Improving a nanobody against a DUF2849 protein, swap by swap

The target was a DUF2849 domain-containing protein from Enhygromyxa salina, possibly just one domain of it.

Target sequence: MKLWIITGSATESGAPIYLQTNNRWTHKLSAGHPIASEAERQSLLDAAKAQQRKVCDPYWIEVRRAELGHLAPVSLREKIRAEGPTISLVSTPFSSTTPASRPAAASA

Starting nanobody: EVQLVESGGGQVETGGSLRLSCQASGSTSSIELMAWFRQRPGKEREFVATIRIYSGETTYGSSVKGRFTISRDNAKSTVYLQMNSLKPEDTAVYYCYARLFYGFSWGQGTQVTVSS

Predicted complex (target, then binder):
């Protein structure tokens, strides 16, 4: 049985977000609402498109239940997007207040 | 990694027009979508317009639909926002945004001021 989740870019931050129940959103794909029906998938996508204050460019992705029952994306692209640098150490505060002697140092 | 630079902001009278530009540089082949957001004084950031780089499909925020047009020039790695019939409520800092294959990037913003 195929499962889906609604995702998009958070309007406030640009980071990936995943639809939960009651028009709530989470940054954690594993806490998203799995959808098993194409009719429900389309209905929830349409509802997400109306939430322009919360989400930008919503779309659905296929997910599966991994070992231990947590949700995981089927595609590598969406797995990287859910786990990627939006939650990494790239945003540490040291990079902007000391001499910016090289662009690569700005990542710190 | 992608850098975004906005330009074209400024002051204009009610009913006037402005054209914003956002030029992307760096790993621009990884860009899937570009968009404009804005932040009005005392308000949260809001979506203005999007364009999908592959398909050219566009979407618009309800408050700007019919007045603003997003377009792209892929050869220049640039998107534009044509803003017509401007209103004082359109006064905001406008931010360019890119969704990459596995990340995202913001520009620093350009001020648009619409006077009565």
């Amino acid at each position: 049985m195929k499962l889906w989740i609604i995702t998009g870019s958070a309007t406030e931050s640009g980071a990936p977000i995943y639809l939960q129940t009651n028009n709530r959103w989470t940054h954690k794909l594993s806490a998203g609402h799995p959808i098993a029906s194409e009719a429900e998938r389309q209905s929830l996508l349409d509802a997400a498109k109306a939430q322009q204050r919360k989400v930008c460019d919503p779309y659905w992705i296929e997910v599966r239940r991994a070992e231990l029952g947590h949700l995981a994306p089927v595609s590598l692209r969406e797995k990287i997007r859910a786990e990627g640098p939006t939650i990494s150490l790239v945003s540490t505060p040291f990079s902007s207040t000391t001499p910016a002697s090289r662009p690569a140092a700005a990542s710190a | 990694e992608v850098q975004l630079v906005e330009s074209g902001g400024g002051q204009v009278e009610t009913g006037g027009s402005l054209r914003l530009s956002c030029q992307a540089s760096g790993s621009t082949s990884s860009i899937e979508l570009m968009a404009w957001f804005r932040q009005r004084p005392g308000k949260e950031r809001e979506f203005v317009a999007t364009i999908r780089i592959y398909s050219g499909e566009t979407t618009y925020g309800s408050s700007v639909k019919g007045r603003f047009t997003i377009s792209r020039d892929n050869a220049k790695s640039t998107v534009y926002l044509q803003m017509n019939s401007l209103k004082p409520e359109d006064t905001a800092v406008y931010y360019c945004y890119a969704r990459l294959f596995y990340g995202f990037s913001w520009g620093q913003g350009t001020q648009v001021t619409v006077s009565s």

Numbering is sequential along each chain, not by an antibody scheme. All structures and outcomes were computed, not measured.

The starting nanobody sat against the target with its three binding loops (CDRs) and its framework. Leu33, Arg52 and Arg99 gathered around target Asp57, while Glu32 and Phe101 met target Arg77 on a helix. Tyr97, Phe104 and Trp106 covered the target's stretch from Ser9 to Ala15, and framework Phe37 and Phe47 rested on target Cys56. Each design was compared with the baseline, the best design up to that point. Swapped residues always belong to the binder.

Design 1. Tyr97 to Thr and Arg99 to Val changed two CDR3 residues that hydrogen-bonded to target Ser9; Arg99 also formed a salt bridge with target Asp57. This variant was predicted to bind far worse. No reliable pose emerged. Both replacements were probably too short to keep those bonds, though their effects could not be separated.

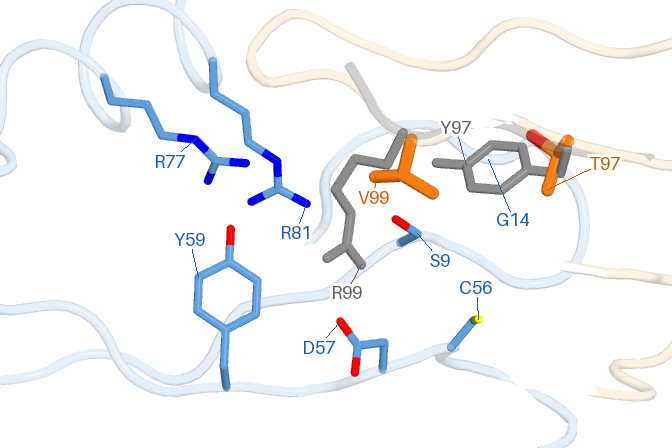
Tyr97 to Thr and Arg99 to Val on the baseline pose near target Ser9 and Asp57, with old side chains gray, new ones orange and target residues blue. Dashes in these pictures mark polar contacts in a single prediction; a bond that most other predictions lack is treated as absent in the text.

Design 2. Phe101 to Glu put an acid where a ring had packed against target Arg77. The model estimated little change in binding. The pose shifted, Glu101 only grazed Arg77, and binder Phe104 gained contact with target Pro16. Opposite charges did not yield a salt bridge, and the ring appeared dispensable.

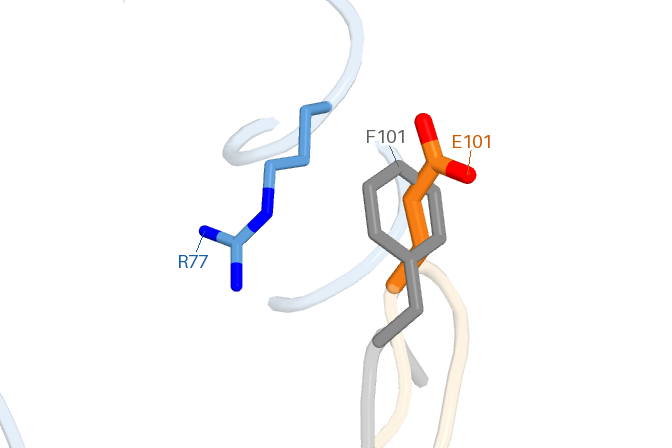
Phe101 to Glu beside target Arg77.

Design 3. Phe104 to Ile replaced the CDR3 ring lying on target Gly14 and Ala15. Relative to the baseline, predicted affinity fell sharply. The model could not place the binder confidently. Such small target residues leave backbone exposed, which a flat ring may cover better than a branched chain.

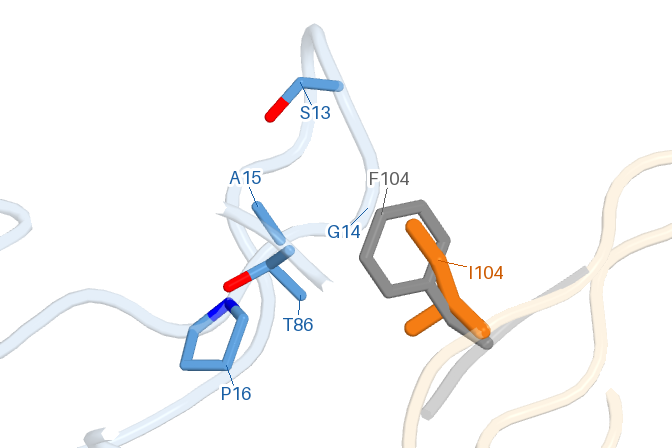
Phe104 to Ile on the baseline pose near target Gly14, Ala15 and Pro16.

Design 4. Arg52 to Ala removed a CDR2 salt bridge to target Asp57, and Phe104 to Leu removed the ring over target Gly14 and Ala15. The variant was predicted to bind much more weakly. Its pose was uncertain, and either loss could have been responsible.

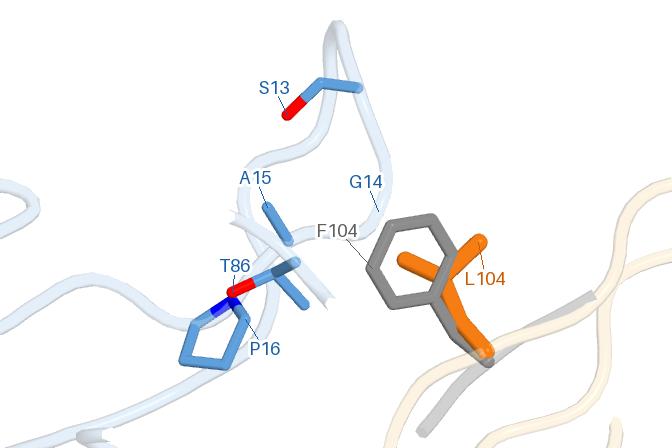
Phe104 to Leu on the baseline pose near target Gly14, Ala15 and Pro16.

Design 5. Leu33 to Pro altered a CDR1 residue that packed against target Asp57. The model estimated a large loss of binding. It found no dependable pose. Proline restricts the backbone and cannot donate a hydrogen bond, so it may have distorted the loop while offering the aspartate little.

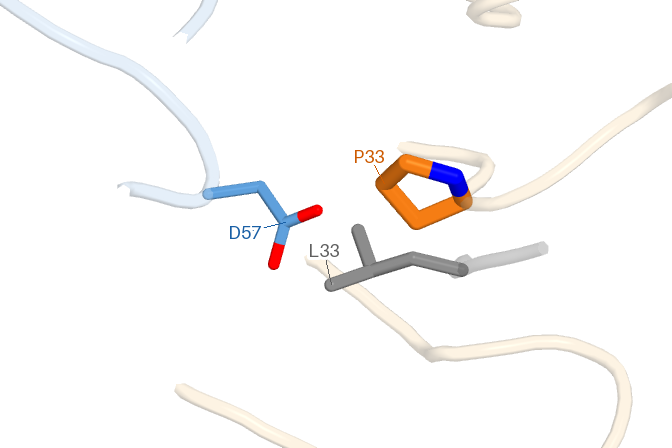
Leu33 to Pro beside target Asp57.

Design 6. Arg99 to Ser came with Leu100 to Glu. The arginine had engaged target Ser9, Cys56 and Asp57, while the leucine had no steady contact. Predicted affinity dropped steeply. The binding mode was unresolved. Losing a positive charge and adding a negative one near Asp57 plausibly both hurt.

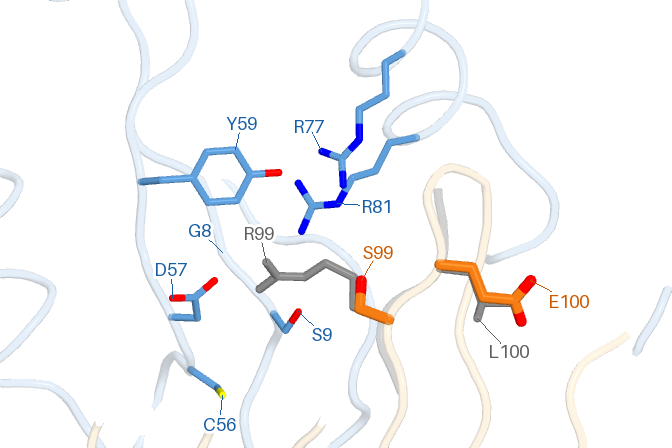
Arg99 to Ser and Leu100 to Glu on the baseline pose near target Ser9, Asp57 and Arg77.

Design 7. Tyr97 to Asn was paired with Leu100 to Phe. Only the tyrosine had held steady contacts, packing and hydrogen-bonding at target Ser9 and Gly14. The interface was predicted to be far weaker. No convincing pose remained. Asparagine probably lacked tyrosine's reach and surface, although the second swap may have contributed.

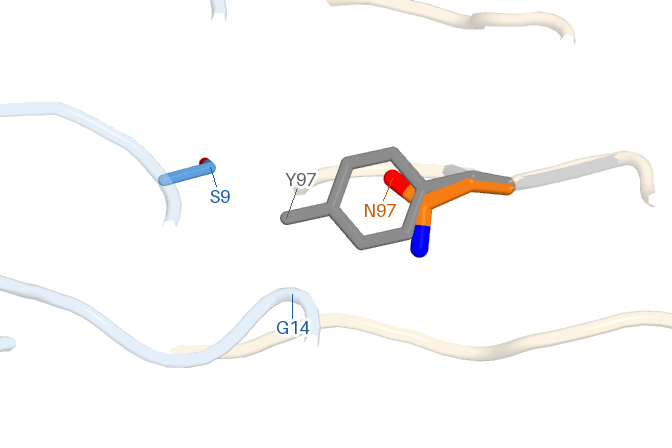
Tyr97 to Asn on the baseline pose near target Ser9 and Gly14.

Design 8. Phe104 to His set a smaller, polar ring in place of the one on target Gly14 and Ala15. The model estimated diminished binding. The pose was uncertain, but the penalty was milder than with isoleucine, suggesting that flatness helped and that size or hydrophobicity mattered too.

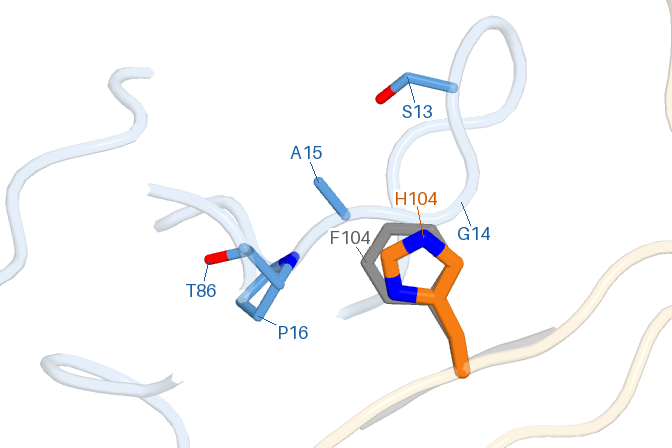
Phe104 to His on the baseline pose near target Gly14, Ala15 and Pro16.

Design 9. Arg99 to Val and Phe101 to Gln replaced partners of target Asp57 and Arg77, respectively. Predicted affinity was greatly lowered. The binder had no settled placement. Since position 101 had tolerated glutamate, losing Arg99 was the likelier cause.

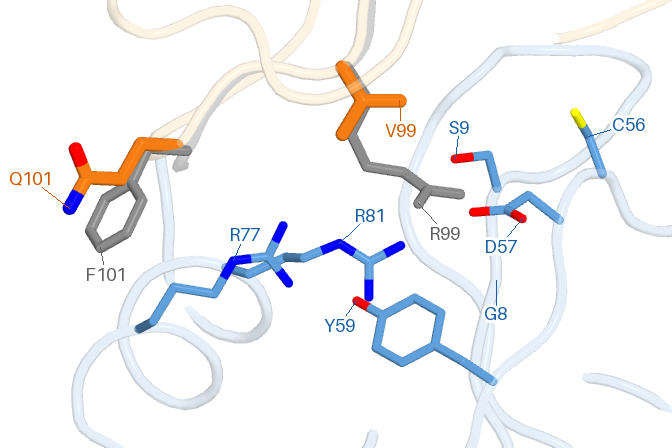
Arg99 to Val and Phe101 to Gln on the baseline pose near target Asp57 and Arg77.

Design 10. Glu32 to Ser removed a CDR1 salt bridge to target Arg77, and Tyr102 to Phe trimmed a residue that just brushed target Ile80. This variant was predicted to bind worse. Its pose could not be trusted. The lost charge pair was the more plausible cause, though neither swap was tested alone.

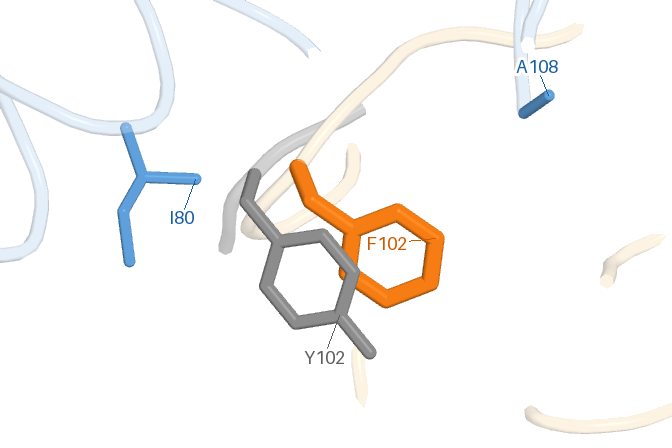
Tyr102 to Phe near target Ile80 and Ala108.

Design 11. Phe101 to Leu and Tyr102 to His changed the residues packing on target Arg77 and lightly touching target Ile80. The model estimated about the same binding. In a shifted pose, Leu101 still packed on Arg77, and His102 rested on target Ile80 and Pro85. This part of CDR3 seemed accommodating.

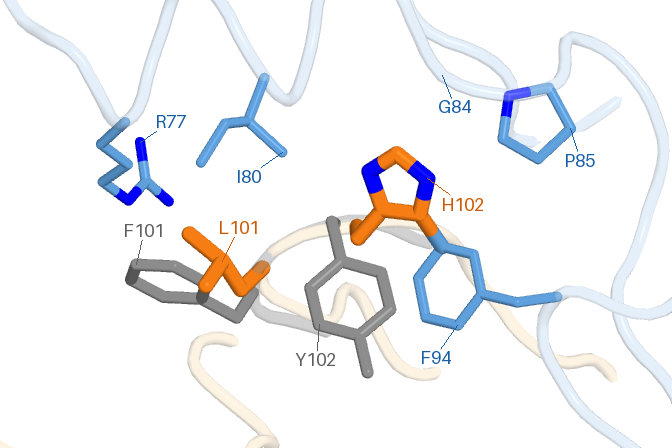
Phe101 to Leu and Tyr102 to His near target Arg77, Ile80 and Pro85, with the old binder laid onto the new pose.

Design 12. Leu33 to Thr put a small, hydroxyl-bearing side chain where leucine had packed on target Asp57. Predicted affinity rose, and this design became the baseline. The pose shifted and Thr33 hydrogen-bonded to Asp57. A carboxylate probably gained more from a donor than from a hydrocarbon neighbor.

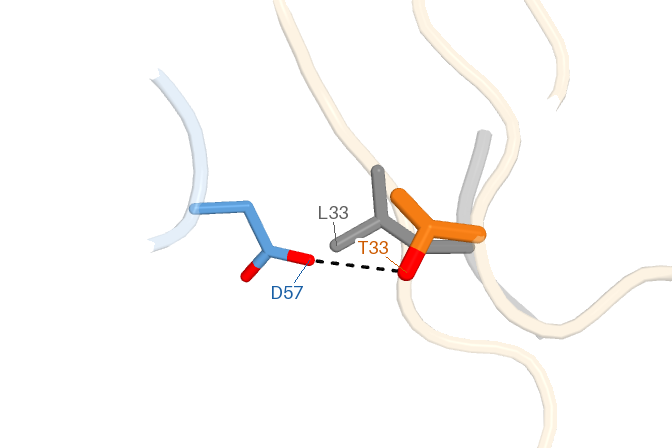
Leu33 to Thr beside target Asp57.

Design 13. Arg52 to Glu came with Phe101 to Tyr. Arg52 had bonded to target Asp57 and, in this baseline, the backbone of target Pro58; Phe101 had packed on target Arg77. The variant was predicted to bind far worse. No credible pose was found. Repulsion between Glu52 and Asp57 was a likelier cause than the added hydroxyl.

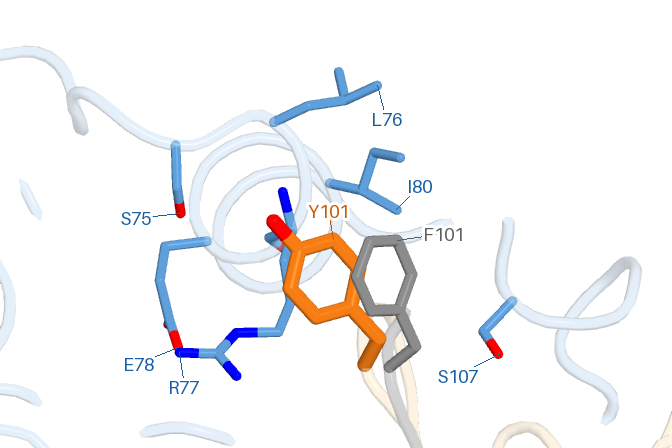
Phe101 to Tyr on the baseline pose near target Arg77 and Ile80.

Design 14. Phe101 to Tyr and Phe104 to Trp enlarged the rings on target Arg77 and on target Gly14, Ala15 and Pro16. The model estimated stronger binding, and both swaps joined the baseline. As the pose shifted, Tyr101 stayed on Arg77. Trp104 kept its patch and reached the target's tail, packing on Ser101 and Arg102 and hydrogen-bonding to the backbone at Ala100 and Arg102. Binder Arg45 also bonded to the backbone of target Glu12. The broader ring may have helped, but the gain belonged to the pair.

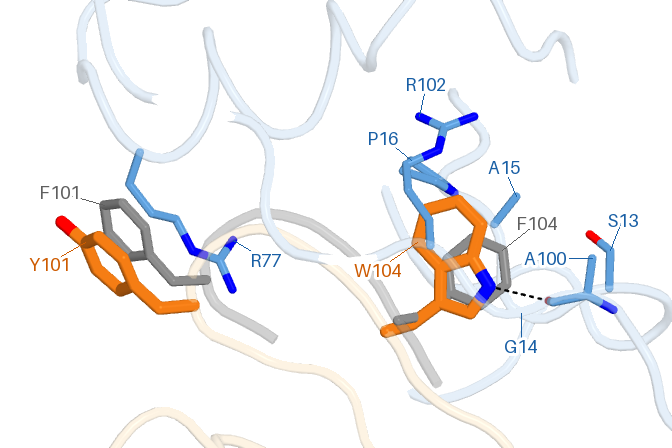
Phe101 to Tyr and Phe104 to Trp near target Gly14, Pro16, Arg77 and Arg102.

Design 15. Tyr102 to Leu replaced a ring that now packed on target Ile80 and Ala104. Predicted affinity was essentially unchanged, so the baseline stood. Leu102 kept both contacts and added a backbone hydrogen bond with target Ala104. Nonpolar packing apparently sufficed here.

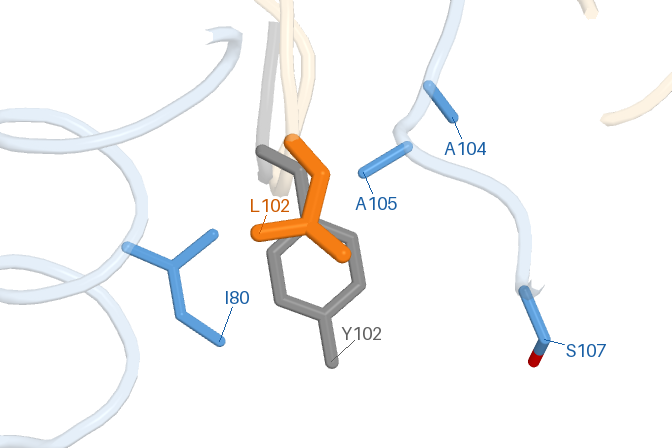
Tyr102 to Leu near target Ile80 and Ala104.

Design 16. Gly103 to Ser altered a residue that skimmed target Arg102, and Trp104 to Ile removed the ring spanning target Gly14 to Pro16 and the tail. The interface was predicted to be much weaker. The pose was unreliable. This echoed isoleucine's earlier result, though losing glycine's flexibility could also have mattered.

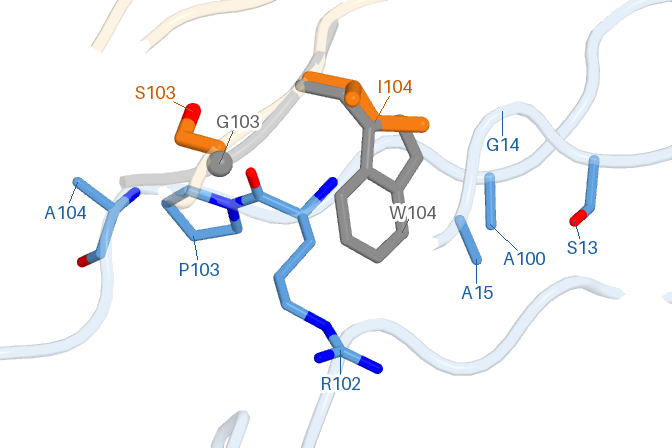
Gly103 to Ser and Trp104 to Ile on the baseline pose near target Gly14, Ala15 and Arg102.

Design 17. Tyr101 to Asp and Trp104 to Asp put acids in place of the rings on target Arg77 and on target Gly14 to Pro16. The model estimated severely diminished binding. It settled on no clear pose. An acid had been tolerated at position 101, so the small, charged Asp104 was the stronger suspect.

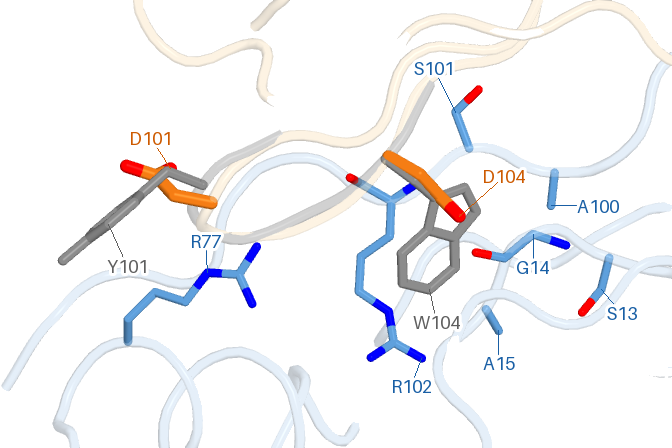
Tyr101 to Asp and Trp104 to Asp on the baseline pose near target Gly14, Ala15 and Arg77.

Design 18. Trp104 to Leu changed only the residue covering target Gly14 to Pro16 and the tail. Predicted affinity fell a long way. The pose shifted, Leu104 packed only on Gly14, and binder Arg45 lost its bond to target Glu12. Hydrophobicity without a broad, flat face seemed insufficient.

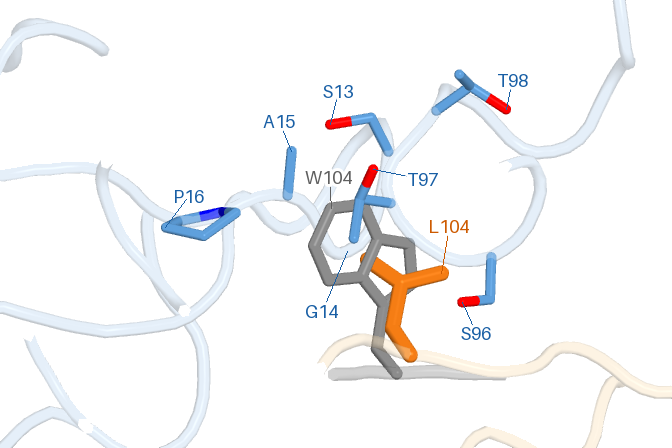
Trp104 to Leu near target Gly14, Ala15 and Pro16.

Design 19. Thr50 to Ser trimmed a CDR2 residue in marginal contact with target Cys56, and Tyr102 to Leu replaced the ring on target Ile80 and Ala104. This variant was predicted to bind better and became the baseline. In a shifted pose, Ser50 still only grazed Cys56, and Leu102 packed on Ile80. The leucine alone had been neutral, pointing to Ser50 or the combination, but the contacts did not explain the gain.

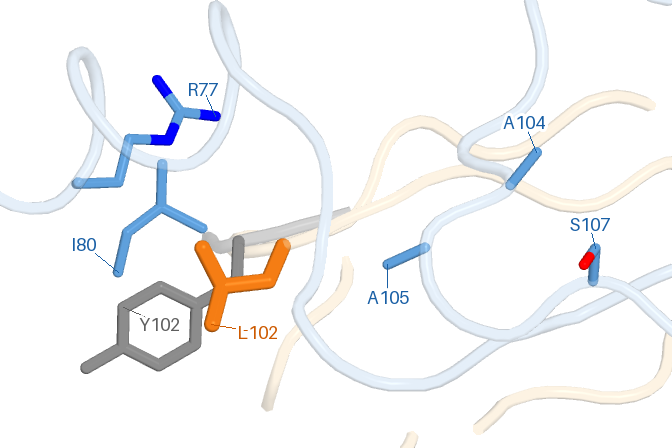
Tyr102 to Leu near target Arg77, Ile80 and Ala104.

Design 19 was the best overall, with a confidently modelled interface and far better predicted binding than the start. It carried Leu33 to Thr, Thr50 to Ser, Phe101 to Tyr, Tyr102 to Leu and Phe104 to Trp.

Final sequence: EVQLVESGGGQVETGGSLRLSCQASGSTSSIETMAWFRQRPGKEREFVASIRIYSGETTYGSSVKGRFTISRDNAKSTVYLQMNSLKPEDTAVYYCYARLYLGWSWGQGTQVTVSS

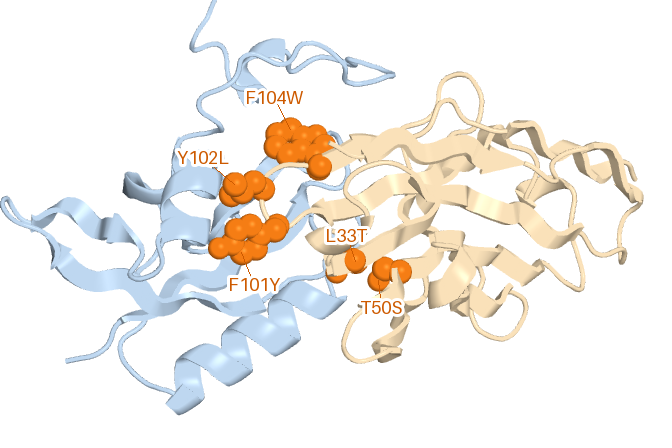
The final complex, with the target pale blue, the binder pale orange and side chains that differ from the start as orange spheres.

The predictions favored surrounding target Asp57 with donors and positive charge, supplied by binder Thr33, Arg52 and Arg99. They also favored aromatic cover for the target's strands: Tyr97 at Ser9 and Gly14, and a large, flat ring at binder position 104 over Gly14 to Pro16. Trp104's contacts with the tail did not persist in the final model, so that strand patch looked like its steadier partner. Against the target's helix, Glu32 appeared worth keeping for Arg77, while binder positions 101 and 102 accepted varied side chains. Framework Phe37, Phe47 and Trp106 supplied further packing but were never varied.

The predictions disfavored proline at binder position 33 and aliphatic or smaller polar residues at 104. They also argued against giving up Arg52, Tyr97 or Arg99, although those three were only ever swapped alongside another residue.